Design review of an antibody Fv against an Amborella helical-domain protein

The starting design is an antibody Fv that sits across helices and loops of its target, a bifunctional inhibitor/plant lipid transfer protein/seed storage helical domain-containing protein from Amborella trichopoda.

Target sequence: MAKNVVLFFTLIVLGSSIAQQTPQCQEMQREEMVRDLTPCLSYLTADVNSPDTLCCSGVQNVNAGANSRDMRQSICVCLKEVANGILNLKDDRAAALPGLCGVKLNIPISKSTDCTK

Starting design: VH: EVQLQESGPSLVKPSQTLSLTCSVTGDSISSHSWSWIRKFPGNKLEYMGYIGYDGDTYYHPSLKSRISITRDTSKNQYYLQLNSVTTEDTATYYCARANPKYWGQGTSVTVSS VL: DIVLTQSPATLSVTPGDSVSLSCRASQSVLYFLHWYQQKSHESPRLLIKYASFLESGIPSRFSGSGSGTDFTLSINSVETEDFGMYFCQQDWLGTSTFGGGTKLEIK

Backbone model:
């Protein structure tokens, strides 16, 4: 009885520690972030020359969610994964987008960001 | 108002290079990205590739060994070259602004002896 | 390669009917799915970008929905000007491909 309880708690603790130590992009978080930033894709892929108000509202929503180190790291992983999947993503526009929207996003929108920092 | 116009030969012999020009008016090719798409007989569309305002290019993997997209910003034109054509390259060729809302009229190209 | 399968291949309807056109991807394309209309002797026209965003100048009877692998273009009360070919396009994972098209024709 006591040995089985200790093994059970040990497995739970180890599983929790591994998940907490590795920044990950959760599927629901990715879906919400992509939905928020979809209005920005026309700007980011050079279809239009400036972000619109829906785009900038989306950037503000992503920024509002980046309110802790853990959240910033997971959002960073999500942004990196999505940026690497977008055909015709313009790196200069991705870097400029927060500033154009008046947002101080401490997470770069980049294909190569180190999300552990 | 943005307008795109394709120009080039309507008949090309097998093994030759197909060269097409897209002339753009109402916009500068130094902004946006610019693509080539073709439509085969039977209504099949293929995204061939693009050239960006920054000179970056993308080519469809099946065409990568044969395709080149270039530009001349002083003429406000961009170009398609497709080497070593076969009859399977017979199609209507369109130039378009990427994520394309603005398309040229299309130019029909037949590859035949 | 991400394959887009459109169904049905042909859809025969009477003006005033409401219709739905299907596009299915062989793997998830998230929201990176766009819809085009092409009438005879015309260039393609963008209708919907990123699954559900109606392009400016497109009538509100057109709408798009879906994500991942299953996408729908809906036309509420088809008008005579709507007959023609409809194509879906994806641009996720560094590639772009088109579906085989659906022909919308008068019954």
């Amino acid at each position: 009885m006591a040995k089985n309880v200790v093994l059970f708690f040990t497995l739970i603790v180890l599983g929790s520690s591994i998940a907490q130590q590795t920044p990950q992009c959760q599927e629901m978080q990715r879906e919400e972030m992509v939905r928020d930033l979809t209005p920005c894709l026309s700007y980011l892929t050079a279809d239009v020359n400036s972000p619109d108000t829906l785009c900038c509202s989306g950037v503000q929503n992503v920024n509002a969610g980046a309110n802790s180190r853990d959240m910033r790291q997971s959002i960073c992983v999500c942004l990196k994964e999505v940026a690497n999947g977008i055909l015709n993503l313009k790196d200069d526009r991705a870097a400029a987008l927060p500033g154009l929207c008046g947002v101080k996003l401490n997470i770069p929108i980049s294909k190569s960001t180190d999300c552990t920092k | 108002e943005v307008q795109l116009q394709e120009s080039g030969p309507s008949l090309v012999k097998p093994s030759q290079t197909l060269s097409l020009t897209c002339s753009v008016t109402g916009d500068s090719i130094s902004s946006h990205s610019w693509s080539w798409i073709r439509k085969f007989p039977g209504n099949k569309l293929e995204y061939m590739g693009y050239i960006g305002y920054d000179g970056d290019t993308y080519y469809h993997p099946s065409l990568k060994s044969r395709i080149s997209i270039t530009r001349d910003t002083s003429k406000n034109q961009y170009y398609l070259q497709l080497n070593s054509v076969t009859t399977e390259d017979t199609a209507t060729y369109y130039c378009a602004r990427a994520n394309p809302k603005y398309w040229g009229q299309g130019t029909s190209v037949t590859v035949s002896s | 390669d991400i394959v887009l399968t459109q169904s049905p291949a042909t859809l025969s309807v009477t003006p005033g009917d409401s219709v739905s056109l299907s596009c299915r991807a062989s793997q998830s394309v998230l929201y990176f799915l766009h819809w085009y209309q092409q009438k005879s002797h015309e260039s393609p026209r963008l209708l919907i970008k990123y699954a559900s965003f109606l392009e400016s100048g497109i009538p509100s009877r057109f709408s798009g929905s879906g994500s991942g692998t299953d996408f729908t273009l809906s036309i509420n009360s088809v008008e005579t000007e709507d007959f023609g070919m409809y194509f879906c396009q994806q641009d996720w994972l560094g590639t772009s491909t088109f579906g085989g098209g659906t022909k919308l024709e008068i019954k």

The structures and binding effects described here, however plausible, are computed rather than measured. Numbering runs sequentially along each chain.

Light Tyr31, Phe32, Tyr50 and Phe53 cover a helical target surface including Val34, Thr38, Pro39 and Leu41. Light Trp92 rests on target Val82 and Gly85, and the backbones of light Leu93 and Gly94 hydrogen-bond to that glycine. The heavy chain meets the target loops around Asp47 and Leu87 to Lys90. This design serves as the template, the best design so far, until another overtakes it.

Light Trp92→Ile + Gly94→Tyr, in CDR-L3, is predicted to bind far worse. No reliable pose emerges, so the new contacts are unknown. Isoleucine may cover target Val82 and Gly85 less well than the broad indole, or tyrosine may fit poorly beside Gly85, but the effects cannot be separated.

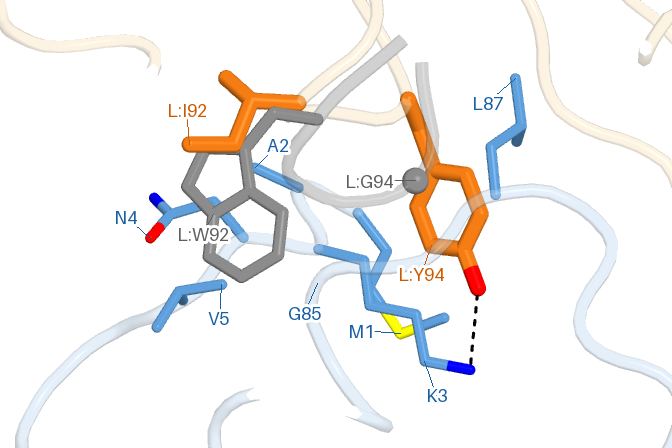
Light Trp92→Ile + Gly94→Tyr, with old side chains gray, new ones orange and target residues, including Gly85 and Leu87, blue. Throughout, dashed lines are the polar contacts of just the one model drawn; some don't hold up in repeat predictions, and the text doesn't count them.

Heavy Ser33→Ile + Tyr53→Gly comes out behind in the prediction. In CDR-H1, isoleucine trades a hydrogen bond to target Asn88 for packing against Leu87 and Asn88. In CDR-H2, glycine gives up the tyrosine's contacts with target Ala46, Lys90 and Asp92. Heavy Tyr50 also loses its hold on target Asn88, and the added packing apparently cannot cover these losses.

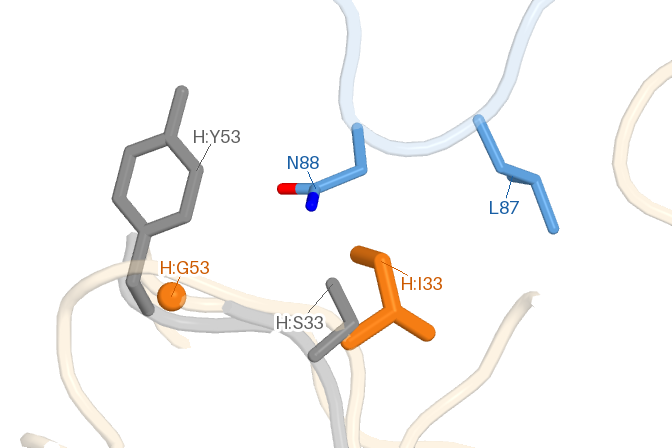
Heavy Ser33→Ile + Tyr53→Gly near target Leu87 and Asn88, with the old binder laid onto the new pose.

Light Phe32→Leu + Phe53→Met, in CDR-L1 and CDR-L2, leaves predicted binding about the same. Leucine keeps target Leu41 but loses Ile86, while methionine keeps Pro39 but loses Thr38. Light Trp92 picks up target Ile86 and light Asp91 gains a backbone hydrogen bond to target Leu87, which may compensate. The template is unchanged.

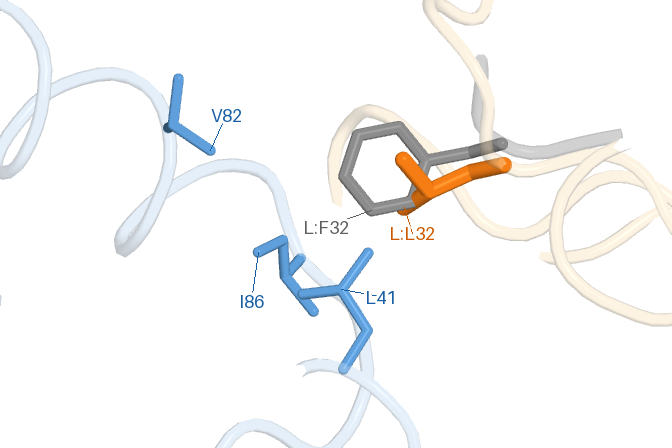
Light Phe32→Leu with target Leu41, Val82 and Ile86.

With light Phe32→Tyr, the modelled interface deteriorates sharply. Either ring lies against target Leu41 and Ile86, so the contacts do not explain the drop. One possibility is the cost of burying a hydroxyl among nonpolar side chains.

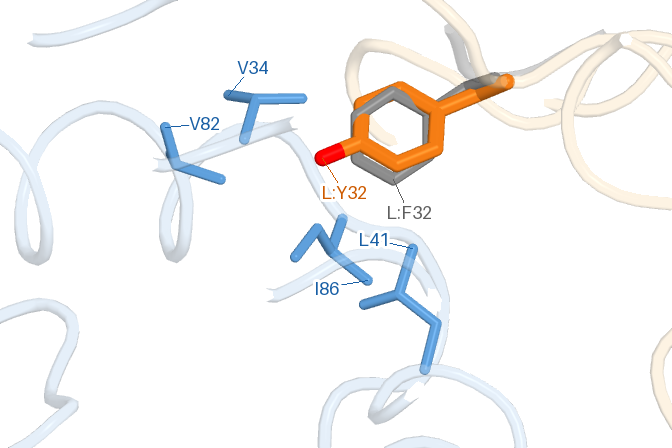
Light Phe32→Tyr with target Val34, Leu41, Val82 and Ile86.

Heavy Ser33→Ala + Asn99→Pro is predicted to improve binding, and this design becomes the template. Alanine hydrogen-bonds to target Asn88 through its backbone. Proline, in CDR-H3, gives up a hydrogen bond to target Thr45 and only grazes Leu87 and Asn88. Nearby, heavy Ser31 and His32 gain hydrogen bonds to target Lys90 and Asn88 respectively, and heavy Ala98 settles against target Leu87, although heavy Tyr50 lets go of Asn88. Since proline restricts the backbone, the benefit may lie in how the loops are seated.

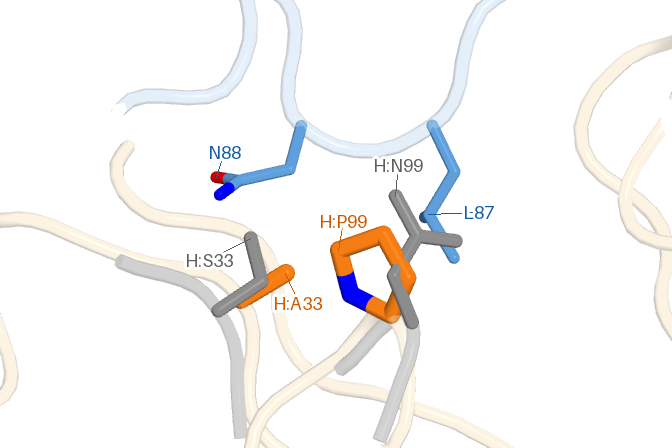
Heavy Ser33→Ala + Asn99→Pro near target Leu87 and Asn88, with the old binder laid onto the new pose.

Heavy Tyr53→Val + light Phe32→Met falls far behind the new template in the prediction. The tyrosine had skimmed target Asn88 to Asp91 and Lys111, and the phenylalanine had nestled against Val34, Leu41 and Ile86. The design cannot be placed with confidence. Removing a ring from each chain may cost too much surface, though neither substitution can be singled out.

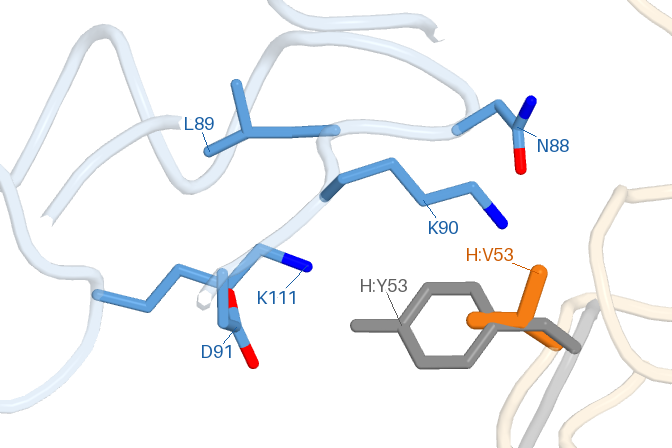
Heavy Tyr53→Val laid onto the earlier design's pose, with target Asn88 to Asp91 and Lys111.

Heavy His32→Tyr, in CDR-H1, is predicted to impair binding. Tyrosine still touches target Asn88 and reaches Lys90, but lacks the histidine's hydrogen bond to Asn88. Heavy Ala98 also leaves target Leu87, suggesting that the larger ring unsettles its neighbours.

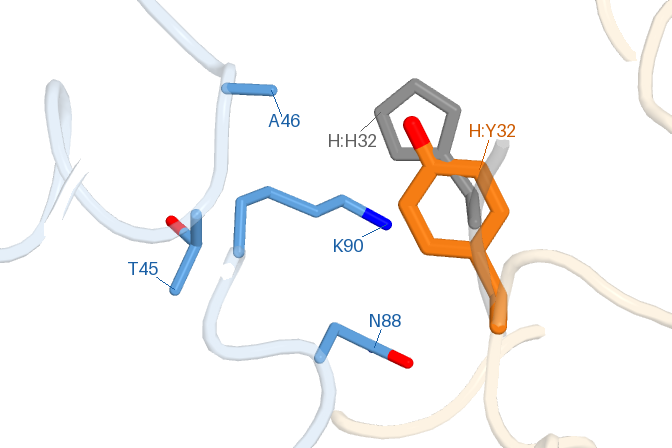
Heavy His32→Tyr with target Thr45, Ala46, Asn88 and Lys90.

The design with light Leu93→Phe is predicted to bind far worse. Leucine had bonded to target Gly85 through its backbone, and no dependable pose shows what phenylalanine does. The bulky ring may disturb the CDR-L3 shape that presents this backbone.

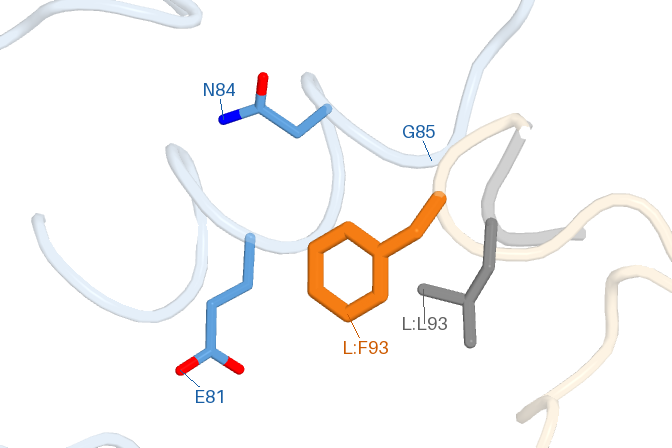
Light Leu93→Phe with target Glu81, Asn84 and Gly85.

Under heavy Ser31→Thr + Ala98→Leu, the modelled interface deteriorates. Threonine loses the backbone hydrogen bond to target Lys90, while leucine meets Leu87 as alanine did. Heavy His32 loses its bond to target Asn88, and heavy Arg97 replaces Lys101 in a salt bridge to target Asp47. A shift of CDR-H1, caused by either substitution, may be responsible.

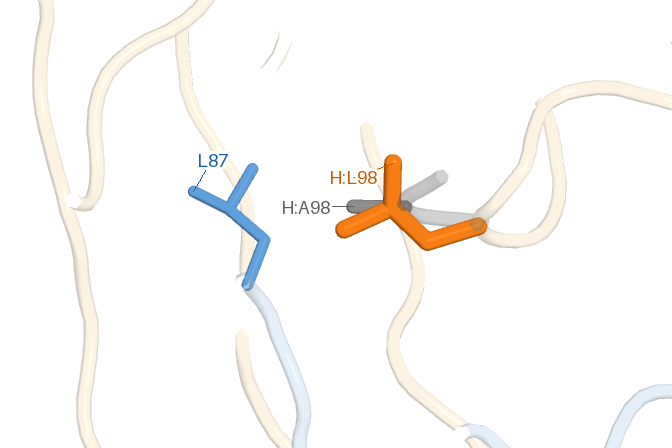
Heavy Ala98→Leu with target Leu87.

Heavy Tyr53→Ala + Arg97→Leu comes out behind in the prediction. The tyrosine had lightly touched the target around Lys90, and the CDR-H3 arginine had brushed Ala46 and Asp47. Neither replacement keeps a lasting contact, and heavy His32 loses its bond to target Asn88. Even loose aromatic cover, or positive charge near Asp47, may be useful.

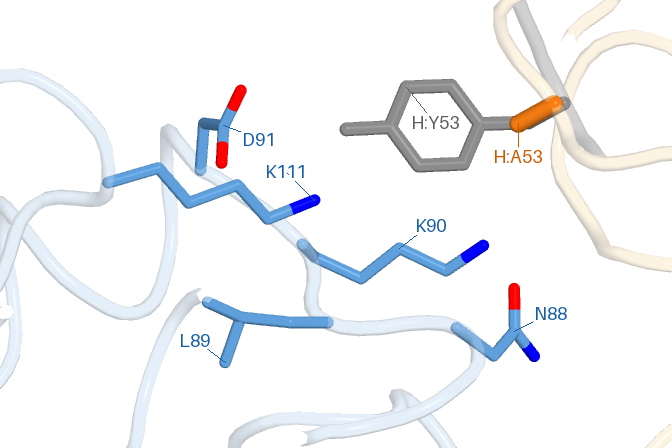
Heavy Tyr53→Ala with target Asn88 to Asp91 and Lys111.

Light Tyr31→Arg, in CDR-L1, is predicted to bind worse. Arginine keeps the tyrosine's contact with target Val34 but not with Arg35, and light Phe32 also slips off Val34. A neutral ring probably suits this helix better than a positive charge placed near its Arg35.

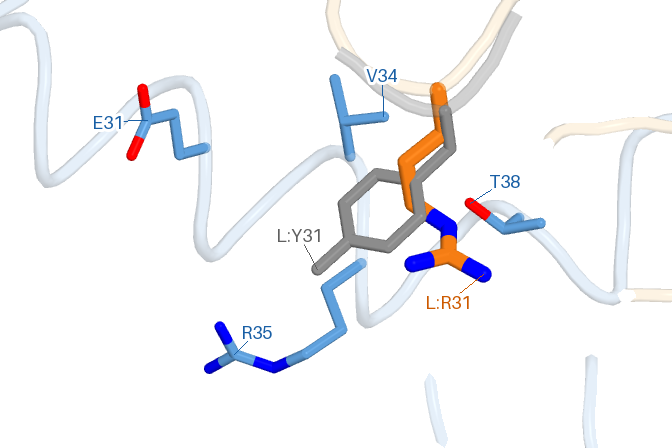
Light Tyr31→Arg with target Glu31, Val34, Arg35 and Thr38.

Heavy Pro99→Asn, a reversion, is predicted to impair binding greatly. The hydrogen bond to target Thr45 returns in place of proline's faint contacts, and heavy Arg97 pairs with target Asp47, while heavy His32 loses its bond to Asn88. Because heavy Ala33 remains, this design isolates proline as important in the template, presumably through loop shape. Restoring polar contacts does not guarantee a better prediction.

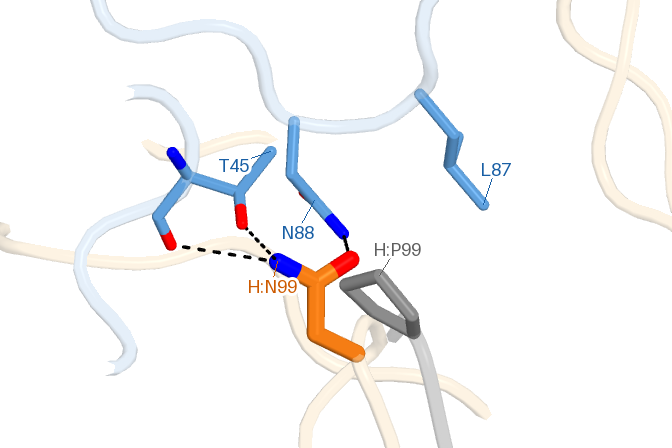
Heavy Pro99→Asn with target Thr45, Leu87 and Asn88.

With light Gly94→Lys, the modelled interface improves, and the substitution joins the template. Where glycine had only a glancing contact with target Gly85, lysine makes a backbone-to-backbone hydrogen bond. Heavy Arg97 gains a salt bridge to target Asp47, and heavy His32 exchanges its Asn88 bond for contact with Ala46. The lysine lies close to target Lys111, a like charge, so the gain more plausibly comes from a steadier backbone than from local charge attraction.

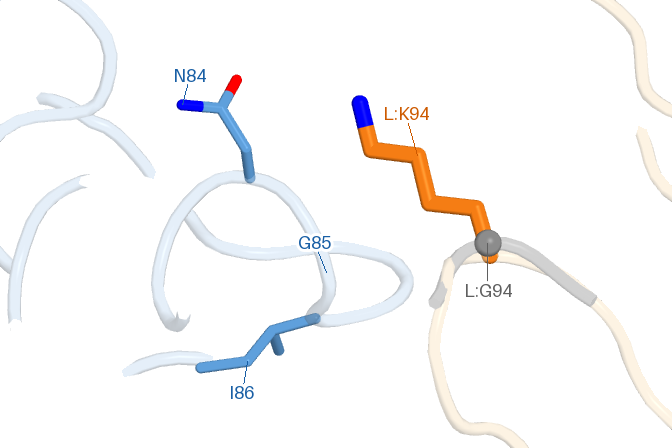
Light Gly94→Lys with target Asn84, Gly85 and Ile86.

Heavy Ser31→Asp comes out about level with this template in the prediction and is not kept. Both residues hydrogen-bond to target Lys90 through the backbone, and the added negative charge yields no salt bridge, which may be why little changes.

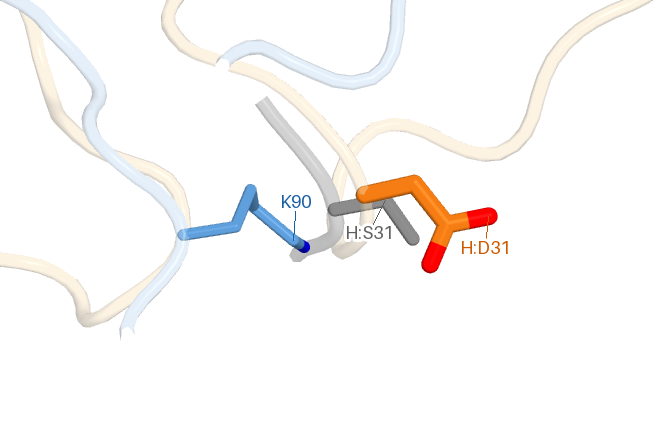
Heavy Ser31→Asp with target Lys90.

Predicted binding holds roughly steady with heavy Ala98→Gln, and the template stands. Glutamine lies against target Leu87 as alanine does, so its extra length seems to be tolerated without adding anything.

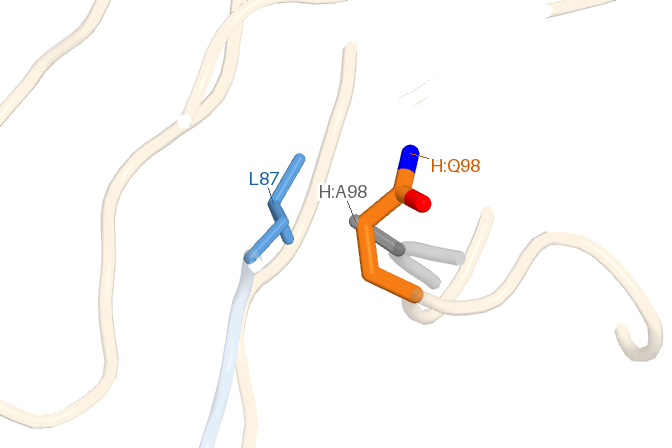
Heavy Ala98→Gln with target Leu87.

The best design overall carries heavy Ser33→Ala + heavy Asn99→Pro + light Gly94→Lys. It is predicted to bind far better than the starting design, and its interface is modelled with confidence.

Best design: VH: EVQLQESGPSLVKPSQTLSLTCSVTGDSISSHAWSWIRKFPGNKLEYMGYIGYDGDTYYHPSLKSRISITRDTSKNQYYLQLNSVTTEDTATYYCARAPPKYWGQGTSVTVSS VL: DIVLTQSPATLSVTPGDSVSLSCRASQSVLYFLHWYQQKSHESPRLLIKYASFLESGIPSRFSGSGSGTDFTLSINSVETEDFGMYFCQQDWLKTSTFGGGTKLEIK

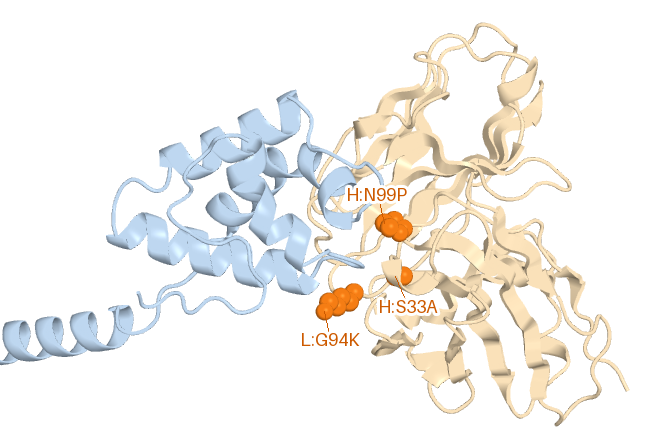
The whole final complex, with the target pale blue, the binder pale orange and side chains that differ from the start as orange spheres.

The predictions favor a binder that covers the target's helices with hydrophobic side chains and meets its loops with well-placed backbone. On the light chain, that means Tyr31 over target Val34 and Arg35, a nonpolar residue such as Phe32 against target Leu41 and Ile86, and Trp92, Leu93 and Lys94 around target Gly85. On the heavy chain, they favor Pro99, accompanied by Ala33 at target Asn88, and histidine over tyrosine at 32. The best design also keeps heavy Tyr53 against target Lys90 and the positive heavy Arg97, heavy Lys101 and light Lys49 around target Asp47. Heavy 31 tolerates aspartate and heavy 98 glutamine, without predicted gain.

The predictions argue against arginine at light 31, tyrosine at light 32, phenylalanine at light 93 and asparagine at heavy 99. Designs that remove light Trp92, heavy Tyr53 or heavy Arg97 also fall behind, but those substitutions occur only in pairs, so their individual costs remain uncertain.